User: What is the target, and where does the binder sit on it? I am starting from a 77-residue minibinder.

Target: MSLFSVPEARDELARLRPVLAEIVVLRADAAELAASLQDGGPPTDLGGLPEFKAAQARLDDLMSSVQATGAELKGFAPLLVDFPAELDGVPVLLCWLEGDEGLTWYHRADLGFAGRRPLP

Starting binder: MPFWRLLFIIMVAFLANPEFRESVRRIVEAYRAGDEERYEEEVQRLVDAFPEFRELAEMDDEERQDVLLEMEQLLEQ

Structure prediction before any mutation:
Amino acid sequence: MSLFSVPEARDELARLRPVLAEIVVLRADAAELAASLQDGGPPTDLGGLPEFKAAQARLDDLMSSVQATGAELKGFAPLLVDFPAELDGVPVLLCWLEGDEGLTWYHRADLGFAGRRPLP
Amino acid sequence: MPFWRLLFIIMVAFLANPEFRESVRRIVEAYRAGDEERYEEEVQRLVDAFPEFRELAEMDDEERQDVLLEMEQLLEQ
């Protein structure tokens, strides 16, 4: 398991932005398709089962790309991406929540999201 | 399975299956009440009905908190 510095994690987040944006679009597509596929579900112009499976397959590829960087996906709706790091000898996760403009938050690795604090 | 995949299939089942939605509601209610015995029973009931979710009965504390947060988000729509 590799650790990020703050600058390394910020650079990686910048490279991941297009990937994360596509994940958000596909998540919405998959949600709409899933709802439409149940009996009595609302209709959709997105298609049916083949389109749902295609969205799922693309999400698999994109999520693999995120994980290959060493980042960890901890939440899917909304997206929560953690970058393993260390601040002053303390293991932390640098965290990005969907909608954040940059990587400006962390929490101790032994505390969950509830321990979230702004980066100094 | 990768953790993101578990969260994804929870979302899919929640949107597609009313029985699954009710199971999720019961799990979250038991958790919020602090009723650990009821929580374990409701998780096992969900896994019995939907075996593809067997990992829900095997999660560590951190994974459990993440999944419960996702379930709460889904219930709020």
């Amino acid at each position: 398991m590799s650790l990020f510095s703050v600058p390394e994690a910020r650079d990686e987040l910048a490279r991941l932005r297009p990937v994360l944006a596509e994940i958000v679009v596909l998540r919405a597509d998959a949600a709409e398709l899933a709802a439409s596929l149940q009996d009595g579900g609302p209709p959709t112009d997105l298609g049916g089962l083949p389109e749902f499976k295609a969205a799922q397959a693309r999400l698999d590829d994109l999520m693999s790309s995120v994980q290959a960087t060493g980042a960890e996906l901890k939440g899917f709706a909304p997206l929560l991406v953690d970058f393993p790091a260390e601040l002053d000898g303390v293991p932390v996760l640098l965290c990005w929540l969907e909608g954040d403009e940059g990587l400006t938050w962390y929490h101790r690795a032994d505390l969950g999201f509830a321990g979230r604090r702004p980066l100094p | 399975m990768p953790f993101w995949r578990l969260l994804f299939i929870i979302m899919v089942a929640f949107l597609a299956n009313p029985e699954f939605r009710e199971s999720v509601r019961r799990i979250v209610e038991a958790y919020r009440a602090g009723d650990e015995e009821r929580y374990e029973e409701e998780v096992q009931r969900l896994v019995d009905a939907f075996p593809e979710f067997r990992e829900l009965a095997e999660m560590d504390d951190e994974e459990r908190q993440d999944v419960l947060l996702e379930m709460e988000q889904l219930l709020e729509q």

Expert: The target is a DUF2203 family protein from Actinomycetota. Its site combines a helical surface, including Ala31, Phe52, Asp60 and Met63, with a strand and loop running from Leu73 to Pro78. The binder meets it with helices 1 and 4. All structures and binding outcomes here are computed, and none has been measured.

User: The first trial is W4H. Binder Trp4, in helix 1, rests against target Leu59, Asp60, Met63 and Leu73. Is my colleague right to expect poorer binding?

Expert: Yes, predicted binding is far poorer, and the variant has no reliable placement. Histidine is smaller and more polar, so it probably cannot cover this largely nonpolar patch. The starting design remains the current lead.

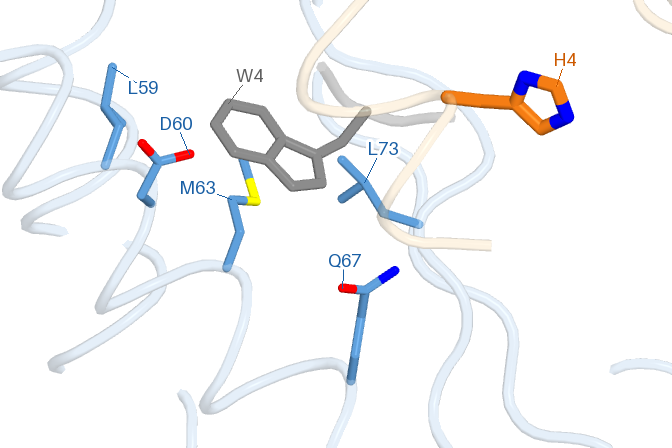
W4H overlaid on the earlier pose near target Leu59, Asp60 and Met63, with the old side chain gray, the new one orange and target residues blue. In every panel, a dashed line is a polar contact in that particular model; the text follows the consensus of the predictions, so the two can differ.

User: Does W4H+E70Q weaken binding? Besides Trp4, it replaces binder Glu70 in helix 4, which touches target Phe76 and hydrogen-bonds to the backbone of Phe76 and Ala77.

Expert: Yes, it is predicted to. The loss is smaller than with W4H alone, but with no dependable pose, the contacts cannot say why.

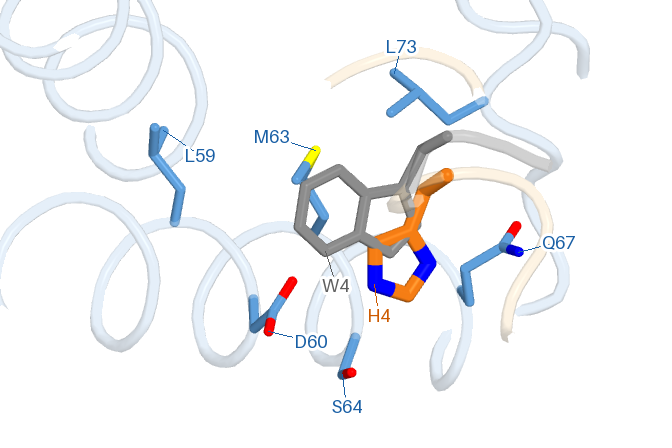
The W4H change beside target Asp60, Met63 and Leu73.

User: Binder Leu15, in helix 1, touches target Ala31. Is L15A beneficial, detrimental or neutral?

Expert: Neutral, by prediction, and it is not kept. Alanine still reaches Ala31, while binder Ala16 gains contact with target Ala34 and Gln38, perhaps offsetting the lost bulk.

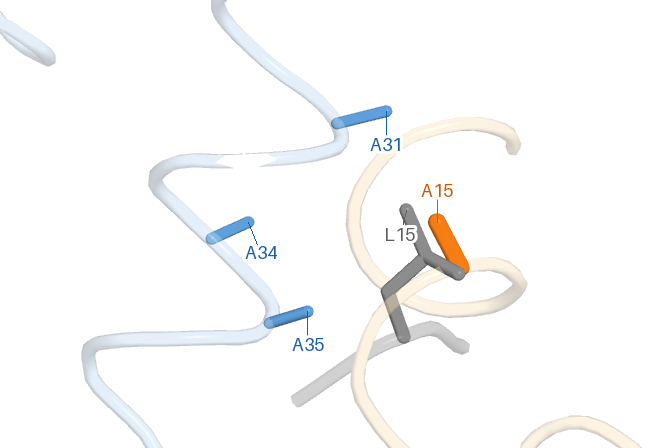
L15A beside target Ala31, Ala34 and Ala35.

User: Would W4Y+L7S help or hurt? Along with Trp4, it replaces binder Leu7, which lies against target Gly75 and Phe76.

Expert: It is expected to hurt badly, and no trustworthy pose emerges. Both changes remove nonpolar surface from helix 1, so either could be responsible.

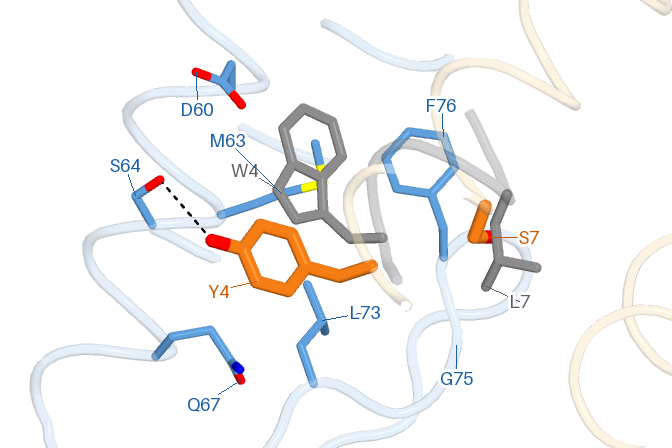
W4Y+L7S near target Met63, Leu73, Gly75 and Phe76.

User: My colleague thinks W4F, at the contact with target Leu59 and Met63, binds more poorly than the current lead. Do you agree?

Expert: Yes, the predicted loss is large, and the pose is uncertain. An aromatic ring alone seems insufficient, which suggests that the size or shape of tryptophan's double ring matters.

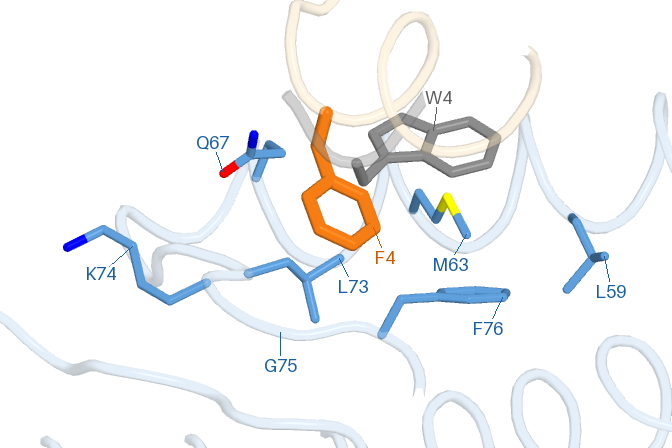
W4F among target Leu59, Met63 and Leu73.

User: Does W4T+M11I weaken binding? Binder Met11, two turns along from Trp4, contacts target Arg27, Ala31 and Phe76.

Expert: Yes, severely in the prediction, leaving no clear placement. Losing tryptophan may be enough to explain it, though both new residues also branch near the backbone, which helices tend to disfavor.

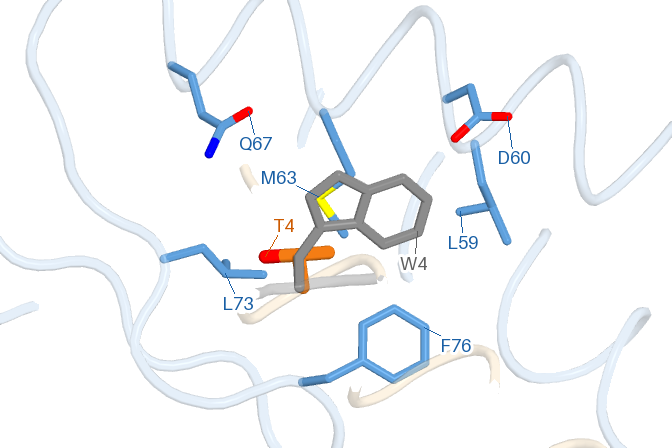
W4T overlaid on the earlier pose near target Leu59, Met63 and Leu73.

User: Choose a label for W4I+E70Q, which alters the contacts with target Met63 and the Phe76 loop: beneficial, detrimental or neutral.

Expert: Detrimental, as computed. The new contacts are unresolved, but isoleucine, although hydrophobic, probably cannot replace tryptophan's broad, flat face.

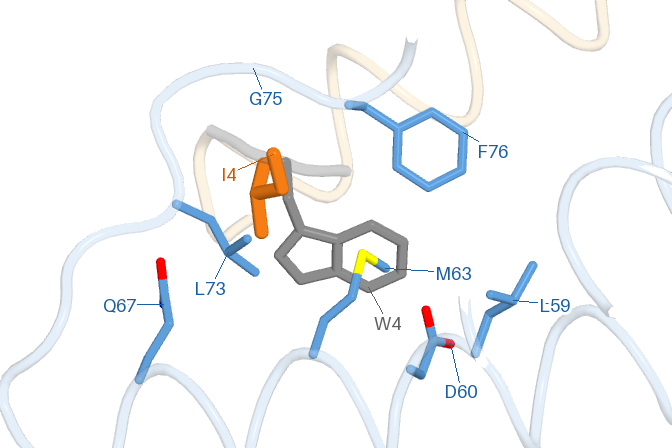
W4I near target Leu59, Met63 and Leu73.

User: Binder Phe3 only grazes target Leu73 and Lys74, while binder Glu62, in helix 4, forms a salt bridge with Lys74. Would F3W+E62G help or hurt?

Expert: Hurt, by a wide predicted margin, with no convincing pose. Glycine gives up the charge pair and may loosen the helix, but the added bulk at position 3 could also contribute.

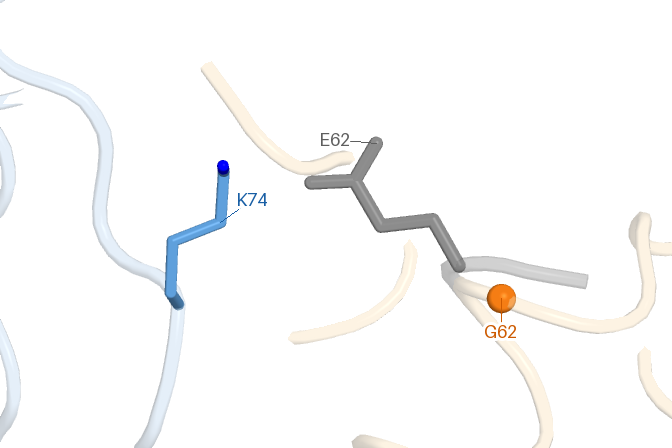
E62G overlaid on the earlier pose beside target Lys74.

User: Binder Leu69, in helix 4, makes no consistent target contact. Is L69R a poorer binder, as my colleague thinks?

Expert: No, it is predicted to bind far more strongly, and it becomes the current lead. Arg69 hydrogen-bonds to the backbone of target Lys74 and lies against target Phe113, while binder Asp66 also gains contact with Lys74. Arginine's long reach and hydrogen-donating tip apparently put an idle position to use.

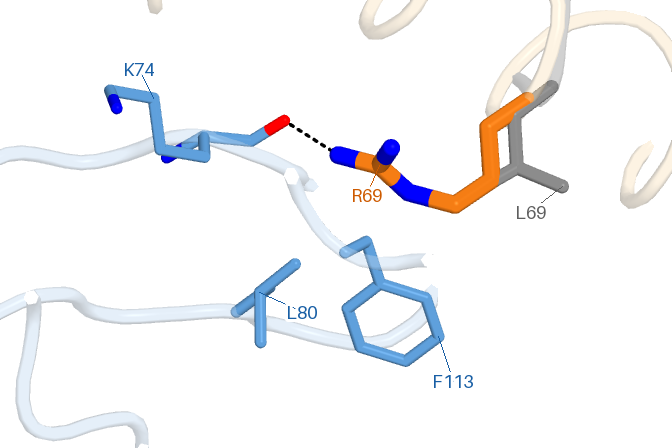
L69R with target Lys74, Leu80 and Phe113.

User: With Arg69 in place, does W4H+E70Q weaken binding? It again alters the contacts with the target's Met63 patch and Phe76 loop.

Expert: Yes, predicted binding falls sharply. His4 hydrogen-bonds to target Asp60 and touches Met63, Ser64 and Leu73, but loses Leu59. Gln70 keeps the backbone hydrogen bonds without the packing against target Phe76. The new polar bond seemingly cannot make up for the lost packing.

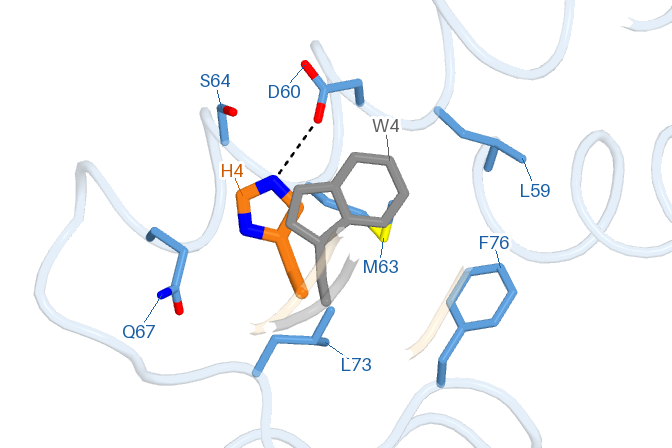
W4H with target Leu59, Asp60, Met63 and Ser64.

User: Binder Arg5, in helix 1, forms a salt bridge with target Asp60. Is R5N beneficial, detrimental or neutral?

Expert: Strongly detrimental in the prediction, with no settled pose. Asparagine is shorter and uncharged, so loss of the salt bridge is the likely cause.

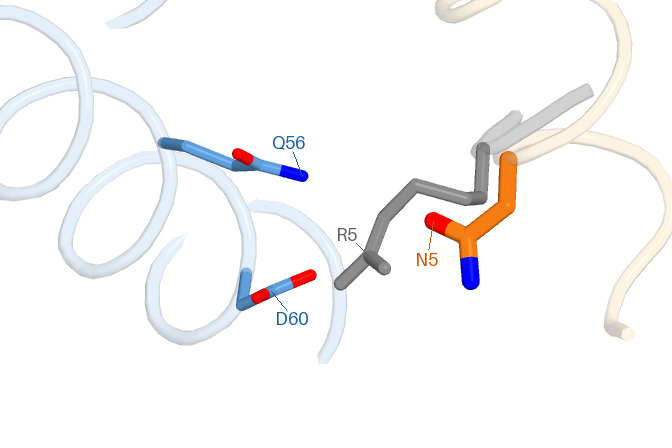
R5N overlaid on the earlier pose near target Gln56 and Asp60.

User: Would L7F help or hurt, where binder Leu7 meets target Gly75 and Phe76?

Expert: It is predicted to hurt. Phe7 keeps both contacts and adds target Lys74, so the contacts do not explain the loss. A rigid ring may simply fit less comfortably against the strand.

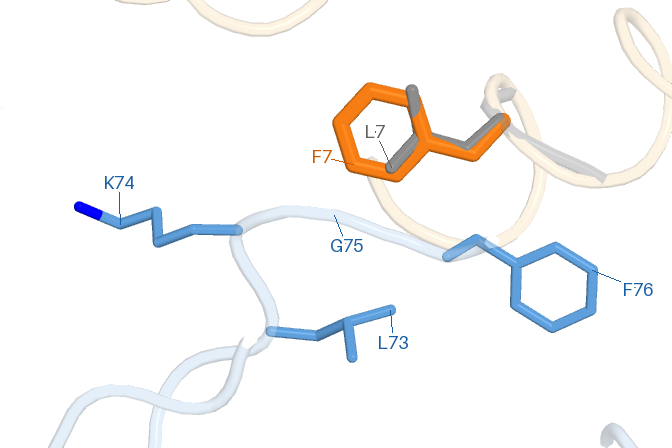
L7F against target Lys74, Gly75 and Phe76.

User: Binder Phe8 nestles among target Ala30, Phe52, Gln56, Leu59 and Phe76, and binder Glu70 bonds to the loop backbone. My colleague expects poorer binding from F8H+E70L. Is that so?

Expert: Yes, much poorer by prediction, and the binder cannot be placed reliably. Histidine brings polarity to a mostly nonpolar patch, and leucine's side chain cannot hydrogen-bond. Either mismatch could matter.

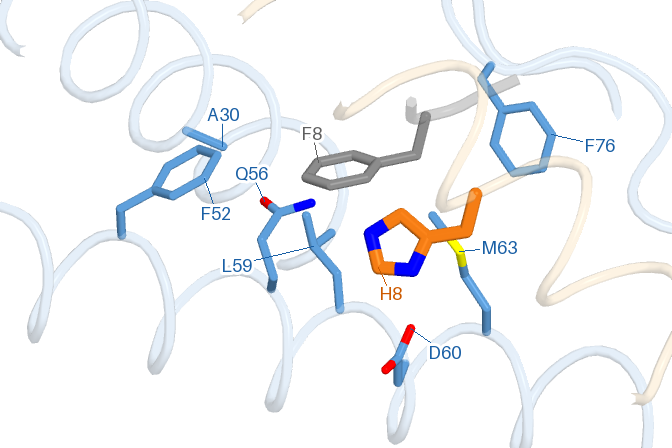
F8H among target Phe52, Gln56, Leu59 and Phe76.

User: Does L15A+E70Q weaken binding? The old residues touch target Ala31 and the Phe76 loop, respectively.

Expert: Yes, modelled binding weakens. Ala15 still meets Ala31 and binder Ala16 gains target Ala34, while Gln70 keeps the hydrogen bonds but loses the Phe76 packing. Since L15A alone is neutral in the starting design, E70Q is the likelier cause.

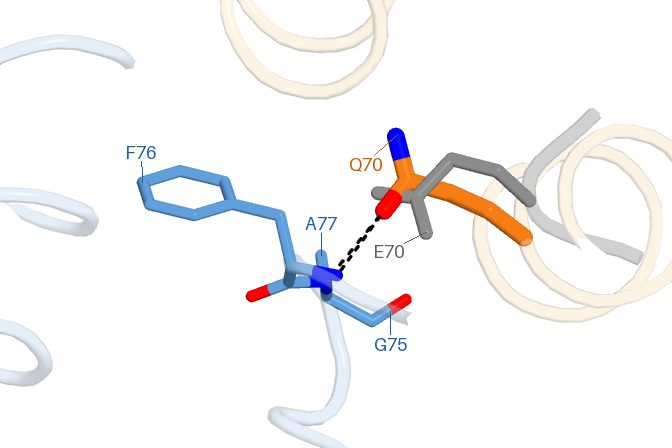
E70Q beside target Gly75, Phe76 and Ala77.

User: How would you label F8I, which replaces the ring lying among target Ala30, Phe52, Gln56, Leu59 and Phe76?

Expert: Neutral, as predicted, so the current lead keeps Phe8. Ile8 touches target Met63 and Phe76, and binder Ala16 gains target Ala34. This position may need nonpolar bulk more than it needs a ring.

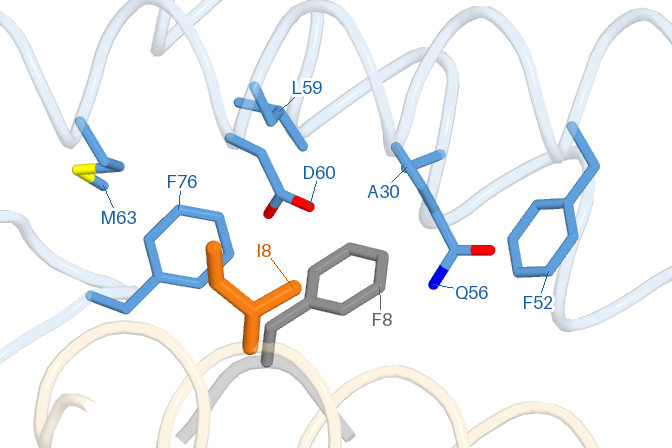
F8I with target Phe52, Leu59, Met63 and Phe76.

User: In helix 4, binder Glu70 holds the target's Phe76 loop and binder Gln73 touches target Pro78. Would E70Q+Q73M help or hurt?

Expert: Hurt, according to the prediction. Met73 still touches Pro78, and binder Arg5 gains target Gln56. Gln70 again keeps the backbone bonds but loses the Phe76 packing, a plausible cause that this pair does not isolate.

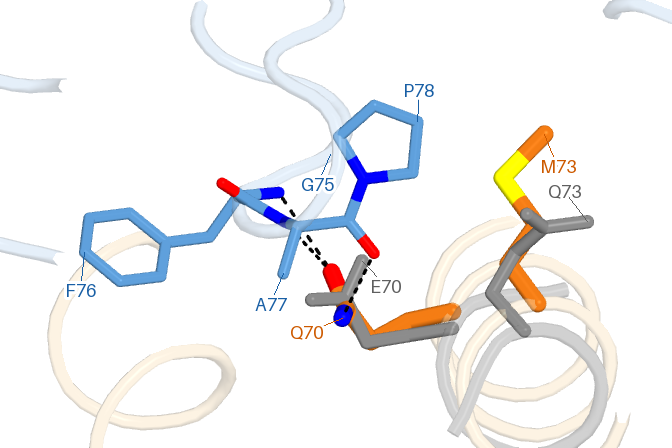
E70Q+Q73M along target Phe76, Ala77 and Pro78.

User: In the current lead, binder Phe3 touches target Lys74, and binder Trp4 covers target Leu59, Asp60, Met63 and Leu73. Is my colleague right that F3L+W4H binds more poorly?

Expert: Yes, that is the prediction. Leu3 keeps the Lys74 contact, but His4 retains only Met63, and binder Glu62 ends up near the similarly charged target Glu72. Reduced packing and some repulsion may both contribute.

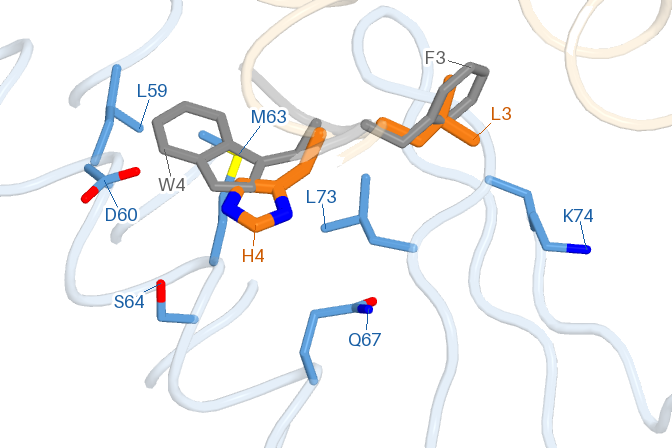
F3L+W4H near target Met63, Leu73 and Lys74.

User: Does P18Y+E70K weaken binding? Binder Pro18, in helix 2, only brushes target Gln38, while binder Glu70 bonds to the backbone of target Phe76 and Ala77.

Expert: Yes, the computed loss is large, with no credible pose. Lysine cannot accept hydrogen bonds from the backbone as glutamate can, which may explain it, although an effect of Tyr18 cannot be excluded.

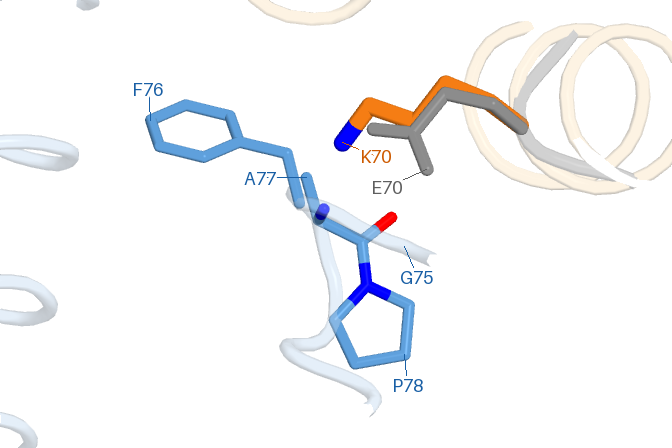
E70K overlaid on the earlier pose near target Phe76 and Ala77.

User: In helix 1, binder Met11 contacts target Arg27, Ala31 and Phe76, and binder Ala16 scarcely reaches target Ala34 and Gln38. Is M11W+A16M beneficial, detrimental or neutral?

Expert: Beneficial in the prediction, and both changes join the current lead. Trp11 keeps the old contacts and adds target Ala30, while Met16 settles against target Ala34, Leu37 and Phe52.

Their neighbors adjust too. Binder Trp4 gains target Ser64, binder Leu7 trades target Phe76 for Lys74, and binder Phe8 trades target Ala30 and Phe52 for Asp60. The larger side chains probably cover the alanine-rich target helix more fully, though neither can be credited alone.

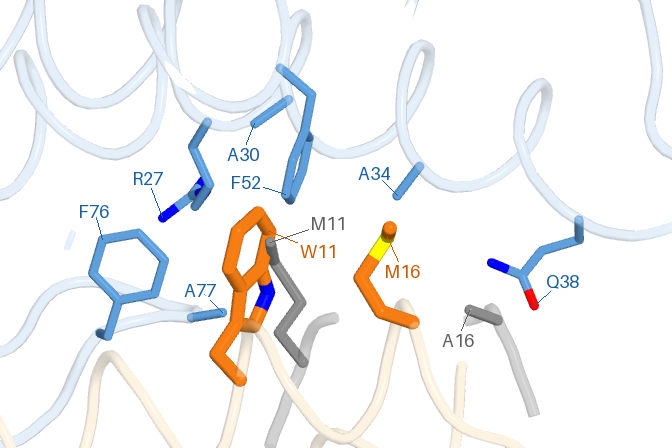
M11W+A16M with target Arg27, Ala30, Ala34, Phe52 and Phe76.

User: Which design comes out best overall?

Expert: The one carrying M11W+A16M+L69R. It is predicted to bind far better than the start, with a confidently modelled interface.

Final binder: MPFWRLLFIIWVAFLMNPEFRESVRRIVEAYRAGDEERYEEEVQRLVDAFPEFRELAEMDDEERQDVLREMEQLLEQ

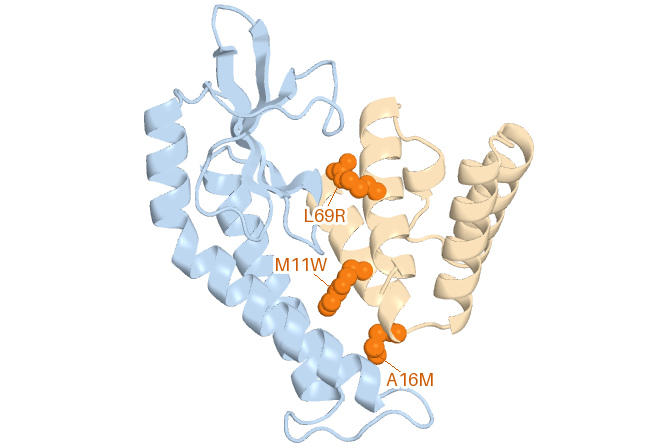
The whole final complex, with the target pale blue, the binder pale orange and the side chains that differ from the start as orange spheres.

User: So what does this target want from a binder?

Expert: The predictions favor a broad nonpolar face on binder helix 1. Tryptophan suits position 4, against target Met63 and Leu73, and every variant lacking it fares worse. Leucine is preferred to phenylalanine at 7, while 8 accepts phenylalanine or isoleucine and 15 tolerates alanine. Trp11 and Met16, as a pair, extend the coverage of the target's helices.

They also favor well-placed polar groups around that face: binder Arg5 paired with target Asp60, binder Arg69 reaching the target's Lys74 backbone and Phe113, and binder Glu70 on the backbone of target Phe76 and Ala77. Binder Glu62 adds a salt bridge to target Lys74.

The predictions argue most clearly against shrinking Trp4 or giving up the Arg5 salt bridge. Replacing Glu62 or Glu70 also looks unfavorable, though that evidence comes only from combined changes.